The target was an RRM domain-containing protein from Pontibacterium.

Target sequence: MEKIQMIIAINNLPSDTSIHDVCELFFSDNRIENISFSEEGNAERVIAWIRFNQMSRVELNRNVGRLNQHFHKQRRLEAYAPLFFN

Starting antibody Fv, numbered sequentially along each chain: VH: EVQLVESGGGVVQPGRSLRLSCAASGFTFSRIDMHWVRQAPGKGPEWVAVIYSRGGRTHSADSVKGRFTISRDNSFNTLYLQMNSLGPEDTAVYYCARNPDPRIEFISADPLEFWGQGTLVTVSS VL: QSVLTQPPSVSGAPGQRVTISCTGSSSNKGSLFDFHWYQQLPGRAPKLLIFDNNKRPSGVPDRFSGSKSGTSASLAITGLQTEDEAYYYCQSFDNRKLIVVFGGGTKVTVL

Structure prediction before any mutation:
């Protein structure tokens, strides 16, 4: 069993961000298998947590690089690949 | 306690319209994505439509696209389904359902955590 | 043409184990999220039973468990009880069509 998960976290999303919006940010990449949201600091921002199957570390980092500091709905996103899993 | 109560079902003739309502309580309705799901007699559930919590953005199944319109009134905590051009294939129990609240729990966004008890729509001559 | 395929029925005696499969279509280049399961008792609305393949909401007994392998998910009921007689449905999300998809359901009969 694989113990390390390929996860991207995206911070600074609008509080009304939907699962649809997150899928579009990844062009509906068919390796997405889970999207979760959490609210940080206040109710006006959310963090999206996206888990992928079978995505290489190189591809994961390319997606992080593309999304980090990306301008989305008048906000600068913060994207990163967290080190934790399970 | 989370409650979802559907109403507005009934018997209608083919080609007619019907509007369903879902009264929500026990949670902050305006922050939650809401769905309609239908279940024809003897069959599994069929997803009908979603309306996202803000902005009025909607998405619906191909089988109802152009005929059904999902809407919400956050001031009255009410979800609606306007059903036009009804046919026999639309006969089903219609449920409203909601996704998880990200402020309360950290789980995936796509399960339908709470369902109402449903309202029956019968389309017959 | 269902995206998610389930057997129509399974049965077992009290105390036995039953399993229910749920299979996505790999021929459609599967873009399904994790799987969720619902229990629908006679005359009732579906109730969330398992989410994210293998997690139980509060109040669901540990005799219900789930797993996933590839495009297939499985629900297991151990220690089968008469109150487990119900319909069970799997659900996922199709990332390309951006729609919720369900299985056709499995009737569990307790003998």
């Amino acid at each position: 069993m694989e113990k390390i998960q390929m996860i991207i976290a995206i911070n600074n999303l609008p509080s009304d961000t939907s699962i649809h919006d997150v899928c579009e940010l990844f062009f509906s990449d068919n390796r997405i298998e889970n999207i979760s949201f959490s609210e940080e600091g206040n109710a006006e921002r959310v963090i999206a947590w996206i888990r992928f199957n079978q995505m290489s570390r190189v591809e994961l980092n390319r997606n992080v690089g593309r999304l980090n500091q990306h301008f989305h709905k008048q906000r600068r996103l913060e994207a990163y690949a967290p080190l934790f899993f399970n | 306690e989370v409650q979802l109560v559907e109403s507005g079902g009934g018997v209608v003739q083919p080609g007619r319209s019907l509007r369903l309502s879902c009264a929500a309580s026990g949670f902050t309705f305006s922050r939650i994505d809401m769905h309609w799901v239908r279940q024809a007699p003897g069959k599994g559930p069929e997803w009908v439509a979603v309306i996202y919590s803000r902005g009025g953005r909607t998405h619906s199944a191909d089988s109802v696209k152009g005929r059904f319109t999902i809407s919400r009134d956050n001031s009255f905590n009410t979800l609606y389904l306007q059903m036009n051009s009804l046919g026999p294939e639309d006969t089903a129990v219609y449920y409203c359902a909601r996704n998880p609240d990200p402020r309360i729990e950290f789980i995936s966004a796509d399960p339908l955590e709470f369902w109402g008890q449903g309202t029956l729509v019968t389309v017959s001559s | 043409q269902s995206v998610l395929t389930q057997p129509p029925s399974v049965s077992g005696a009290p105390g036995q184990r039953v399993t229910i499969s749920c299979t996505g279509s790999s021929s459609n280049k599967g873009s399904l999220f994790d799987f969720h399961w619902y229990q629908q008792l006679p005359g009732r609305a579906p109730k969330l039973l398992i989410f994210d393949n293998n997690k139980r909401p509060s109040g669901v007994p540990d005799r219900f468990s789930g797993s996933k392998s590839g495009t297939s998910a499985s629900l297991a009921i151990t220690g089968l009880q008469t109150e487990d007689e119900a319909y069970y449905y799997c659900q996922s999300f199709d990332n390309r069509k951006l729609i919720v998809v369900f299985g056709g359901g499995t009737k569990v009969t307790v003998l």

All structures and binding effects here were computed, and would need confirming by experiment.

## Variant 1: light 33 and 34

Carrying light phenylalanine 33 to tyrosine and aspartate 34 to serine, the modelled complex appeared far less stable than the starting design. Light Phe33 had nestled against target Ile19, Ile32 and Ile35, while light Asp34 paired with target Arg51. The variant could not be placed reliably, leaving the cause uncertain.

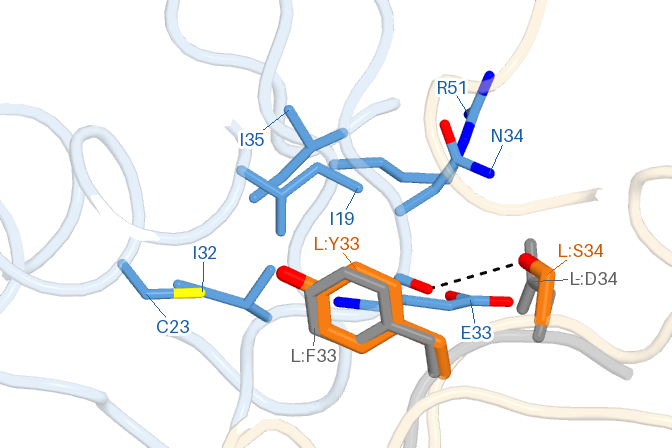
Light phenylalanine 33 to tyrosine and aspartate 34 to serine (old side chains gray, new orange), with target Ile19, Glu33 and Arg51 in blue. Each close-up shows one of several predicted models, with close polar atoms joined by dashes; the text counts only contacts that most of the models share.

## Variant 2: heavy 106 and 108

The variant with heavy phenylalanine 106 to leucine and serine 108 to arginine was predicted to bind far worse. Leucine kept target Ser36 and Trp49 but lost Phe37 and Ser38. The arginine approached target Arg51, so charge repulsion may have contributed.

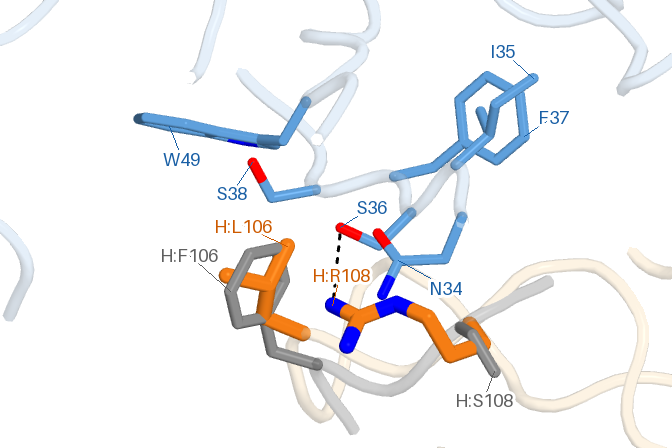
Heavy phenylalanine 106 to leucine and serine 108 to arginine, beside target Asn34, Ser36 and Trp49.

## Variant 3: heavy 52 and 106

Relative to the running best, heavy tyrosine 52 to arginine and phenylalanine 106 to proline left predicted complex formation about unchanged, and were not kept. Arginine exchanged contact with target His20 for hydrogen bonds to the Asp16 and Thr17 backbone, while proline made no lasting contact. Either the phenylalanine was dispensable or other gains offset its loss.

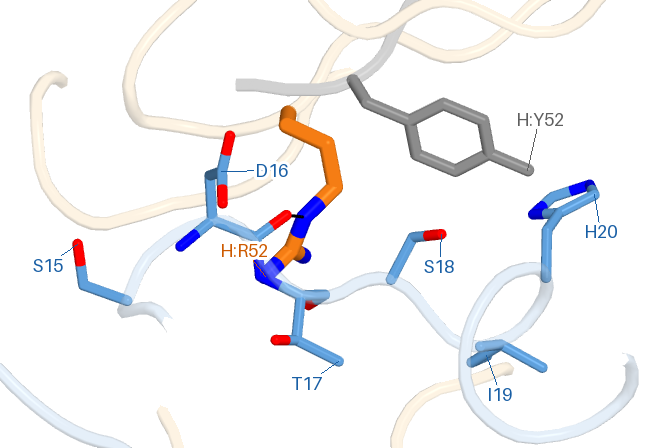
Heavy tyrosine 52 to arginine, beside target Asp16, Thr17 and His20.

## Variant 4: heavy 109 and light 93

Heavy alanine 109 to isoleucine with light phenylalanine 93 to leucine amounted to a predicted setback. Isoleucine kept the backbone hydrogen bond to target Ile35 and reached Ile19, but leucine only grazed Ile19, where the aromatic ring had rested. Heavy Arg57 also lost its salt bridge to target Asp21. These losses apparently outweighed the added packing.

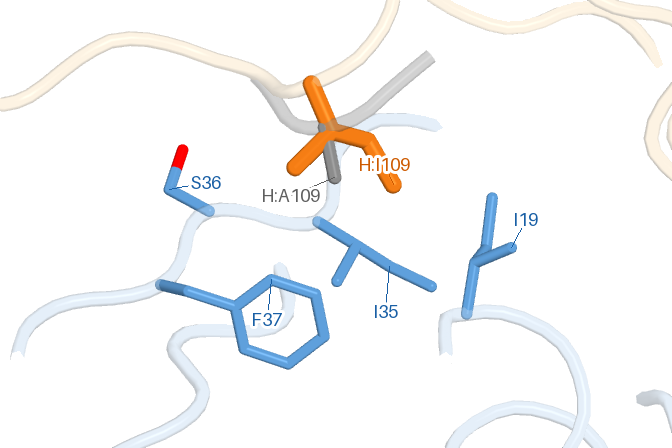
Heavy alanine 109 to isoleucine, beside target Ile19, Ile35 and Phe37.

## Variant 5: heavy 103 and 108

Heavy arginine 103 to asparagine and serine 108 to tyrosine produced far looser predicted binding than the running best. In CDR-H3, the arginine had touched target Glu39 and the serine had skimmed the target's Asn34–Ser36 strand. Tyrosine may have crowded that strand, but no dependable structure emerged to show it.

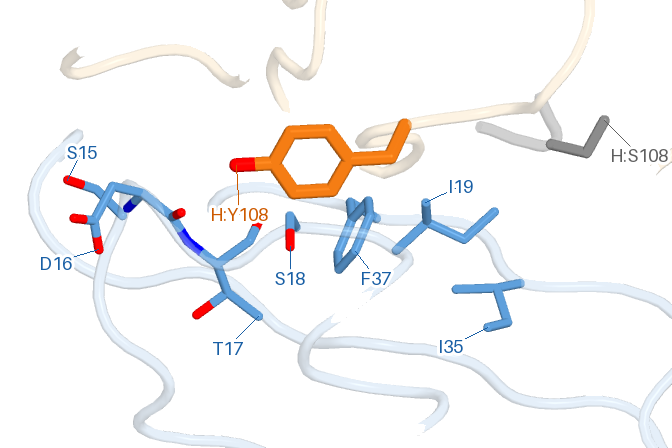
Heavy serine 108 to tyrosine, overlaid on the earlier design's pose, with target Ile19, Ile35 and Phe37.

## Variant 6: light 30 and 34

With light glycine 30 to glutamate and aspartate 34 to tyrosine, the computed complex looked much less stable than the running best. Glutamate added bulk and charge where glycine had brushed target Asn30, and tyrosine removed the charge paired with target Arg51. The binding geometry was too uncertain to implicate either.

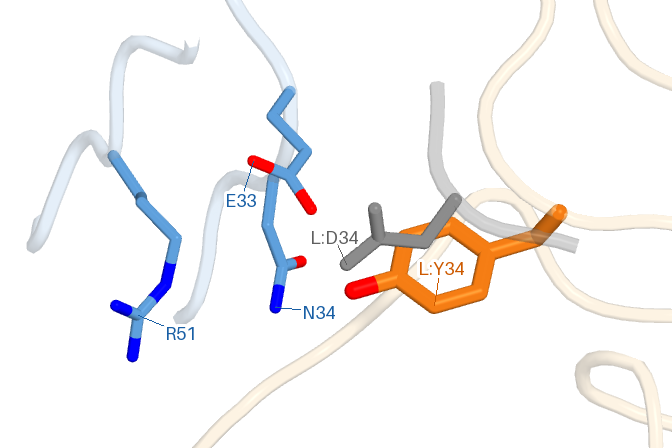
Light aspartate 34 to tyrosine, with target Glu33, Asn34 and Arg51.

## Variant 7: light 34 and 100

The variant combining light aspartate 34 to serine and valine 100 to tryptophan was predicted to bind better, and became the running best. Serine gave up the salt bridge to target Arg51, but removed a like charge beside target Glu33 and added a hydrogen bond to its backbone. In CDR-L3, tryptophan reached target Ile19 and His20, which the shorter valine had not. Either could explain the gain. Serine's presence here suggested that variant 1 had suffered from light Tyr33, or from lacking the tryptophan.

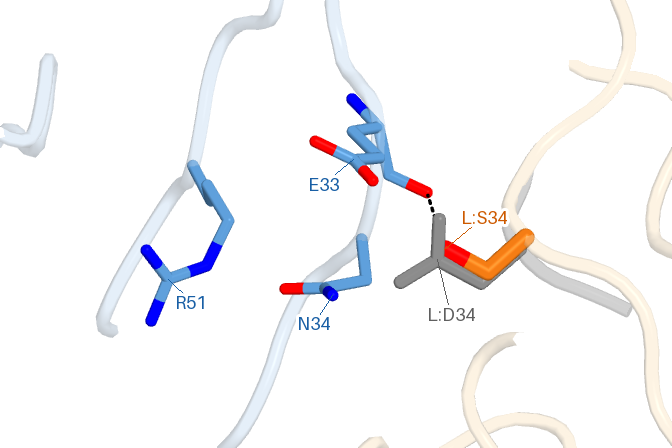
Light aspartate 34 to serine, beside target Glu33, Asn34 and Arg51.

## Variant 8: heavy 54 and light 33

Against the new running best, heavy arginine 54 to tryptophan and light phenylalanine 33 to tryptophan were predicted to disfavor complex formation. Heavy Trp54 still touched target Asp16, but lost the hydrogen bonds to Ser15 and Ala43, along with a charge suited to that acidic neighbor. Light Trp33, though larger, reached no additional target residues.

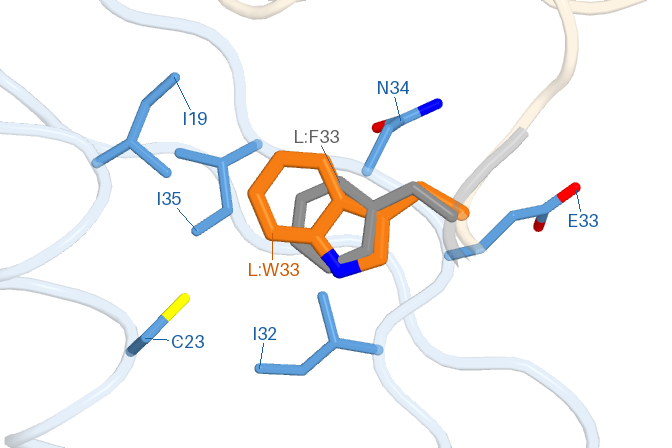
Light phenylalanine 33 to tryptophan, beside target Ile19, Cys23, Ile32 and Ile35.

## Variant 9: light 34 and 100

For light serine 34 to glycine and tryptophan 100 to valine, the prediction was a large setback. The mutations removed the hydroxyl bonded to target Glu33 and the ring lying against Ile19 and His20. No trustworthy binding mode remained, suggesting that at least one had helped anchor the light chain.

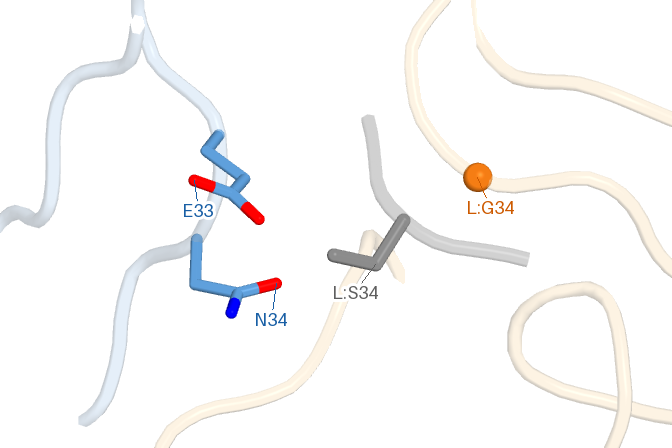
Light serine 34 to glycine, with target Glu33 and Asn34.

## Variant 10: heavy 59 and light 98

Heavy histidine 59 to threonine and light leucine 98 to serine gave looser modelled binding than the running best. Threonine lost hold of target His20, as did heavy Tyr52 and light Phe93. Serine hydrogen-bonded to target His20 but no longer reached Cys23. One polar bond seemed a poor substitute for enclosing the histidine ring.

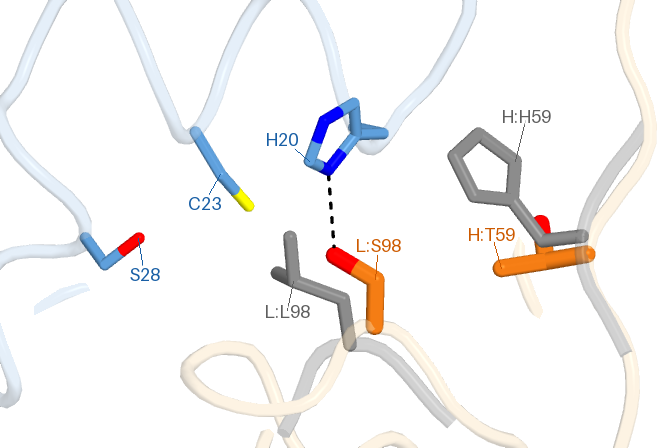
Light leucine 98 to serine and heavy histidine 59 to threonine, beside target His20 and Cys23.

## Variant 11: heavy 108 and 109

Carrying heavy serine 108 to lysine and alanine 109 to glutamine, the modelled complex appeared less stable than the running best. Lysine met target Ser36 and Phe37, and glutamine bonded to target Asn34, but the backbone hydrogen bond to Ile35 disappeared. The longer side chains probably shifted CDR-H3 against the strand.

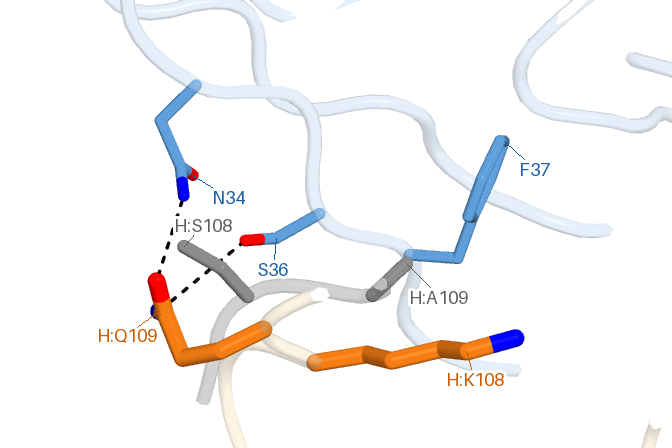
Heavy serine 108 to lysine and alanine 109 to glutamine, with the old binder overlaid on the new pose beside target Asn34, Ser36 and Phe37.

## Variant 12: heavy 102 and light 95

With heavy proline 102 to arginine and light asparagine 95 to valine, the variant was predicted to bind better and became the running best. Arginine retained target Phe37, reached Glu39 and hydrogen-bonded to the Thr17 backbone, plausibly suiting this acidic area in both length and charge. Valine stayed against target Ser28 but gave up asparagine's hydrogen bonds. Elsewhere, light Asp52 gained a salt bridge to target Arg51. Neither mutation was tested alone.

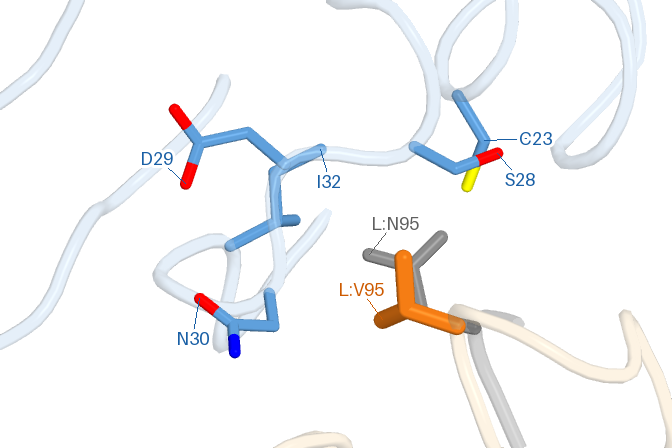
Light asparagine 95 to valine, beside target Ser28, Asp29 and Asn30.

## Variant 13: heavy 59 and 102

Relative to that running best, heavy histidine 59 to lysine and arginine 102 to serine were computed to disfavor complex formation. Lysine lost contact with target His20, while serine kept target Phe37 but fell short of Thr17 and Glu39. Either loss could have been responsible.

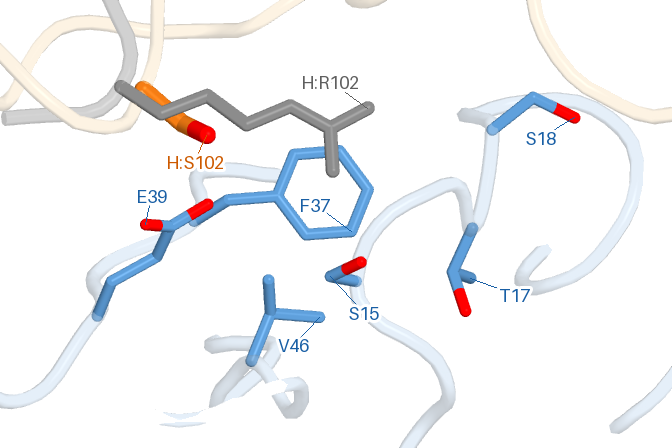
Heavy arginine 102 to serine, beside target Thr17, Phe37 and Glu39.

## Variant 14: light 30 and 34

Light glycine 30 to asparagine and serine 34 to asparagine added up to a roughly neutral change in predicted binding, and were not kept. The backbone hydrogen bonds to target Asn30 and Glu33 both survived, which may explain why CDR-L1 tolerated these modest, uncharged side chains.

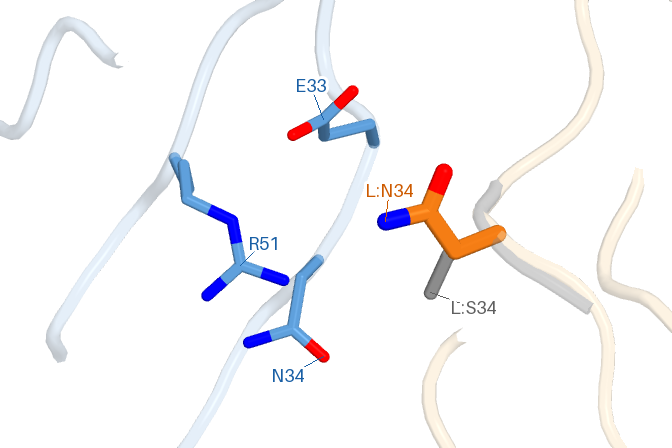
Light serine 34 to asparagine, beside target Glu33, Asn34 and Arg51.

## Variant 15: heavy 57 and 103

Heavy arginine 57 to tyrosine and arginine 103 to lysine produced predicted binding about equivalent to the running best, which stayed in place. Tyrosine gave up the salt bridge to target Asp21 but also removed a positive charge near target Lys73, and the new lysine touched target Glu39. These effects may have cancelled.

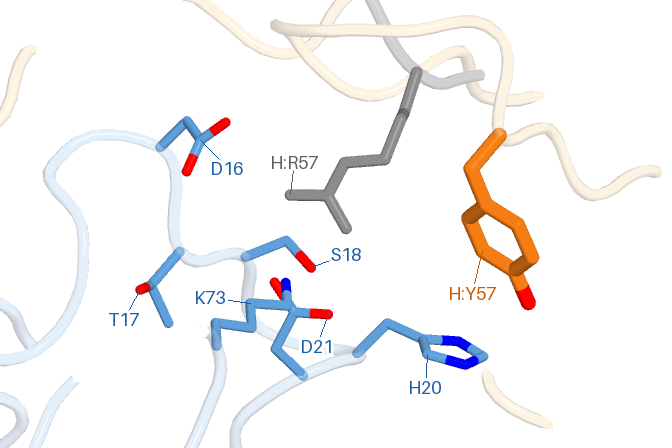
Heavy arginine 57 to tyrosine, beside target His20, Asp21 and Lys73.

## Variant 16: heavy 102 and light 95

With heavy arginine 102 to lysine and light valine 95 to serine, the computed complex appeared less stable than the running best. Lysine preserved the charge and the contacts with target Phe37 and Glu39, but not the Thr17 hydrogen bond. Serine only skimmed target Ser28, and light Asp52 lost its salt bridge. Charge alone may not have sufficed at heavy 102, though the second mutation clouded that reading.

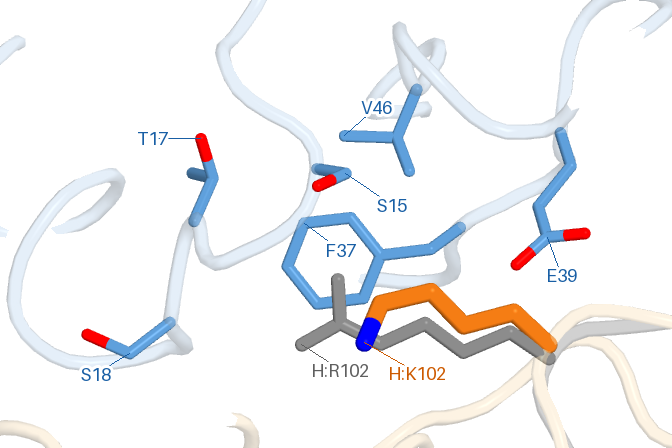
Heavy arginine 102 to lysine, beside target Thr17, Phe37 and Glu39.

## The resulting design

Variant 12 was the best overall, with predicted binding far better than the start. It carried heavy proline 102 to arginine, plus light aspartate 34 to serine, asparagine 95 to valine and valine 100 to tryptophan.

Final sequence: VH: EVQLVESGGGVVQPGRSLRLSCAASGFTFSRIDMHWVRQAPGKGPEWVAVIYSRGGRTHSADSVKGRFTISRDNSFNTLYLQMNSLGPEDTAVYYCARNPDRRIEFISADPLEFWGQGTLVTVSS VL: QSVLTQPPSVSGAPGQRVTISCTGSSSNKGSLFSFHWYQQLPGRAPKLLIFDNNKRPSGVPDRFSGSKSGTSASLAITGLQTEDEAYYYCQSFDVRKLIWVFGGGTKVTVL

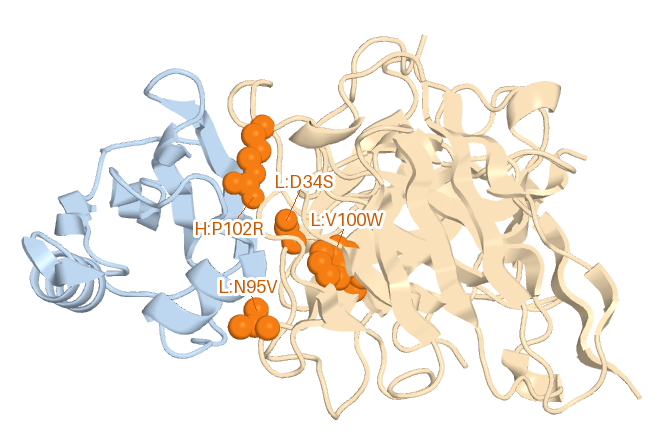
The whole final complex, with the target pale blue, the binder pale orange and side chains that differ from the start as orange spheres.

The predictions favored aromatic and hydrophobic cover over target Ile19, His20 and Cys23, supplied by light Phe33, Phe93, Leu98 and Trp100 with heavy His59. Along the target's Glu33–Ile35 strand, they favored backbone pairing and compact, uncharged side chains: serine or asparagine at light 34, and heavy Ser108 and Ala109. Near target Asp16, Thr17 and Glu39, they favored long, positive hydrogen-bond donors, namely heavy Arg54 and Arg102.

Because mutations came in pairs, each warning remained an inference. The predictions argued against bulk at heavy 108 and 109, larger rings at light 33, glycine or tyrosine at light 34, replacing either of those two arginines, and thinning the packing around target Ile19 and His20.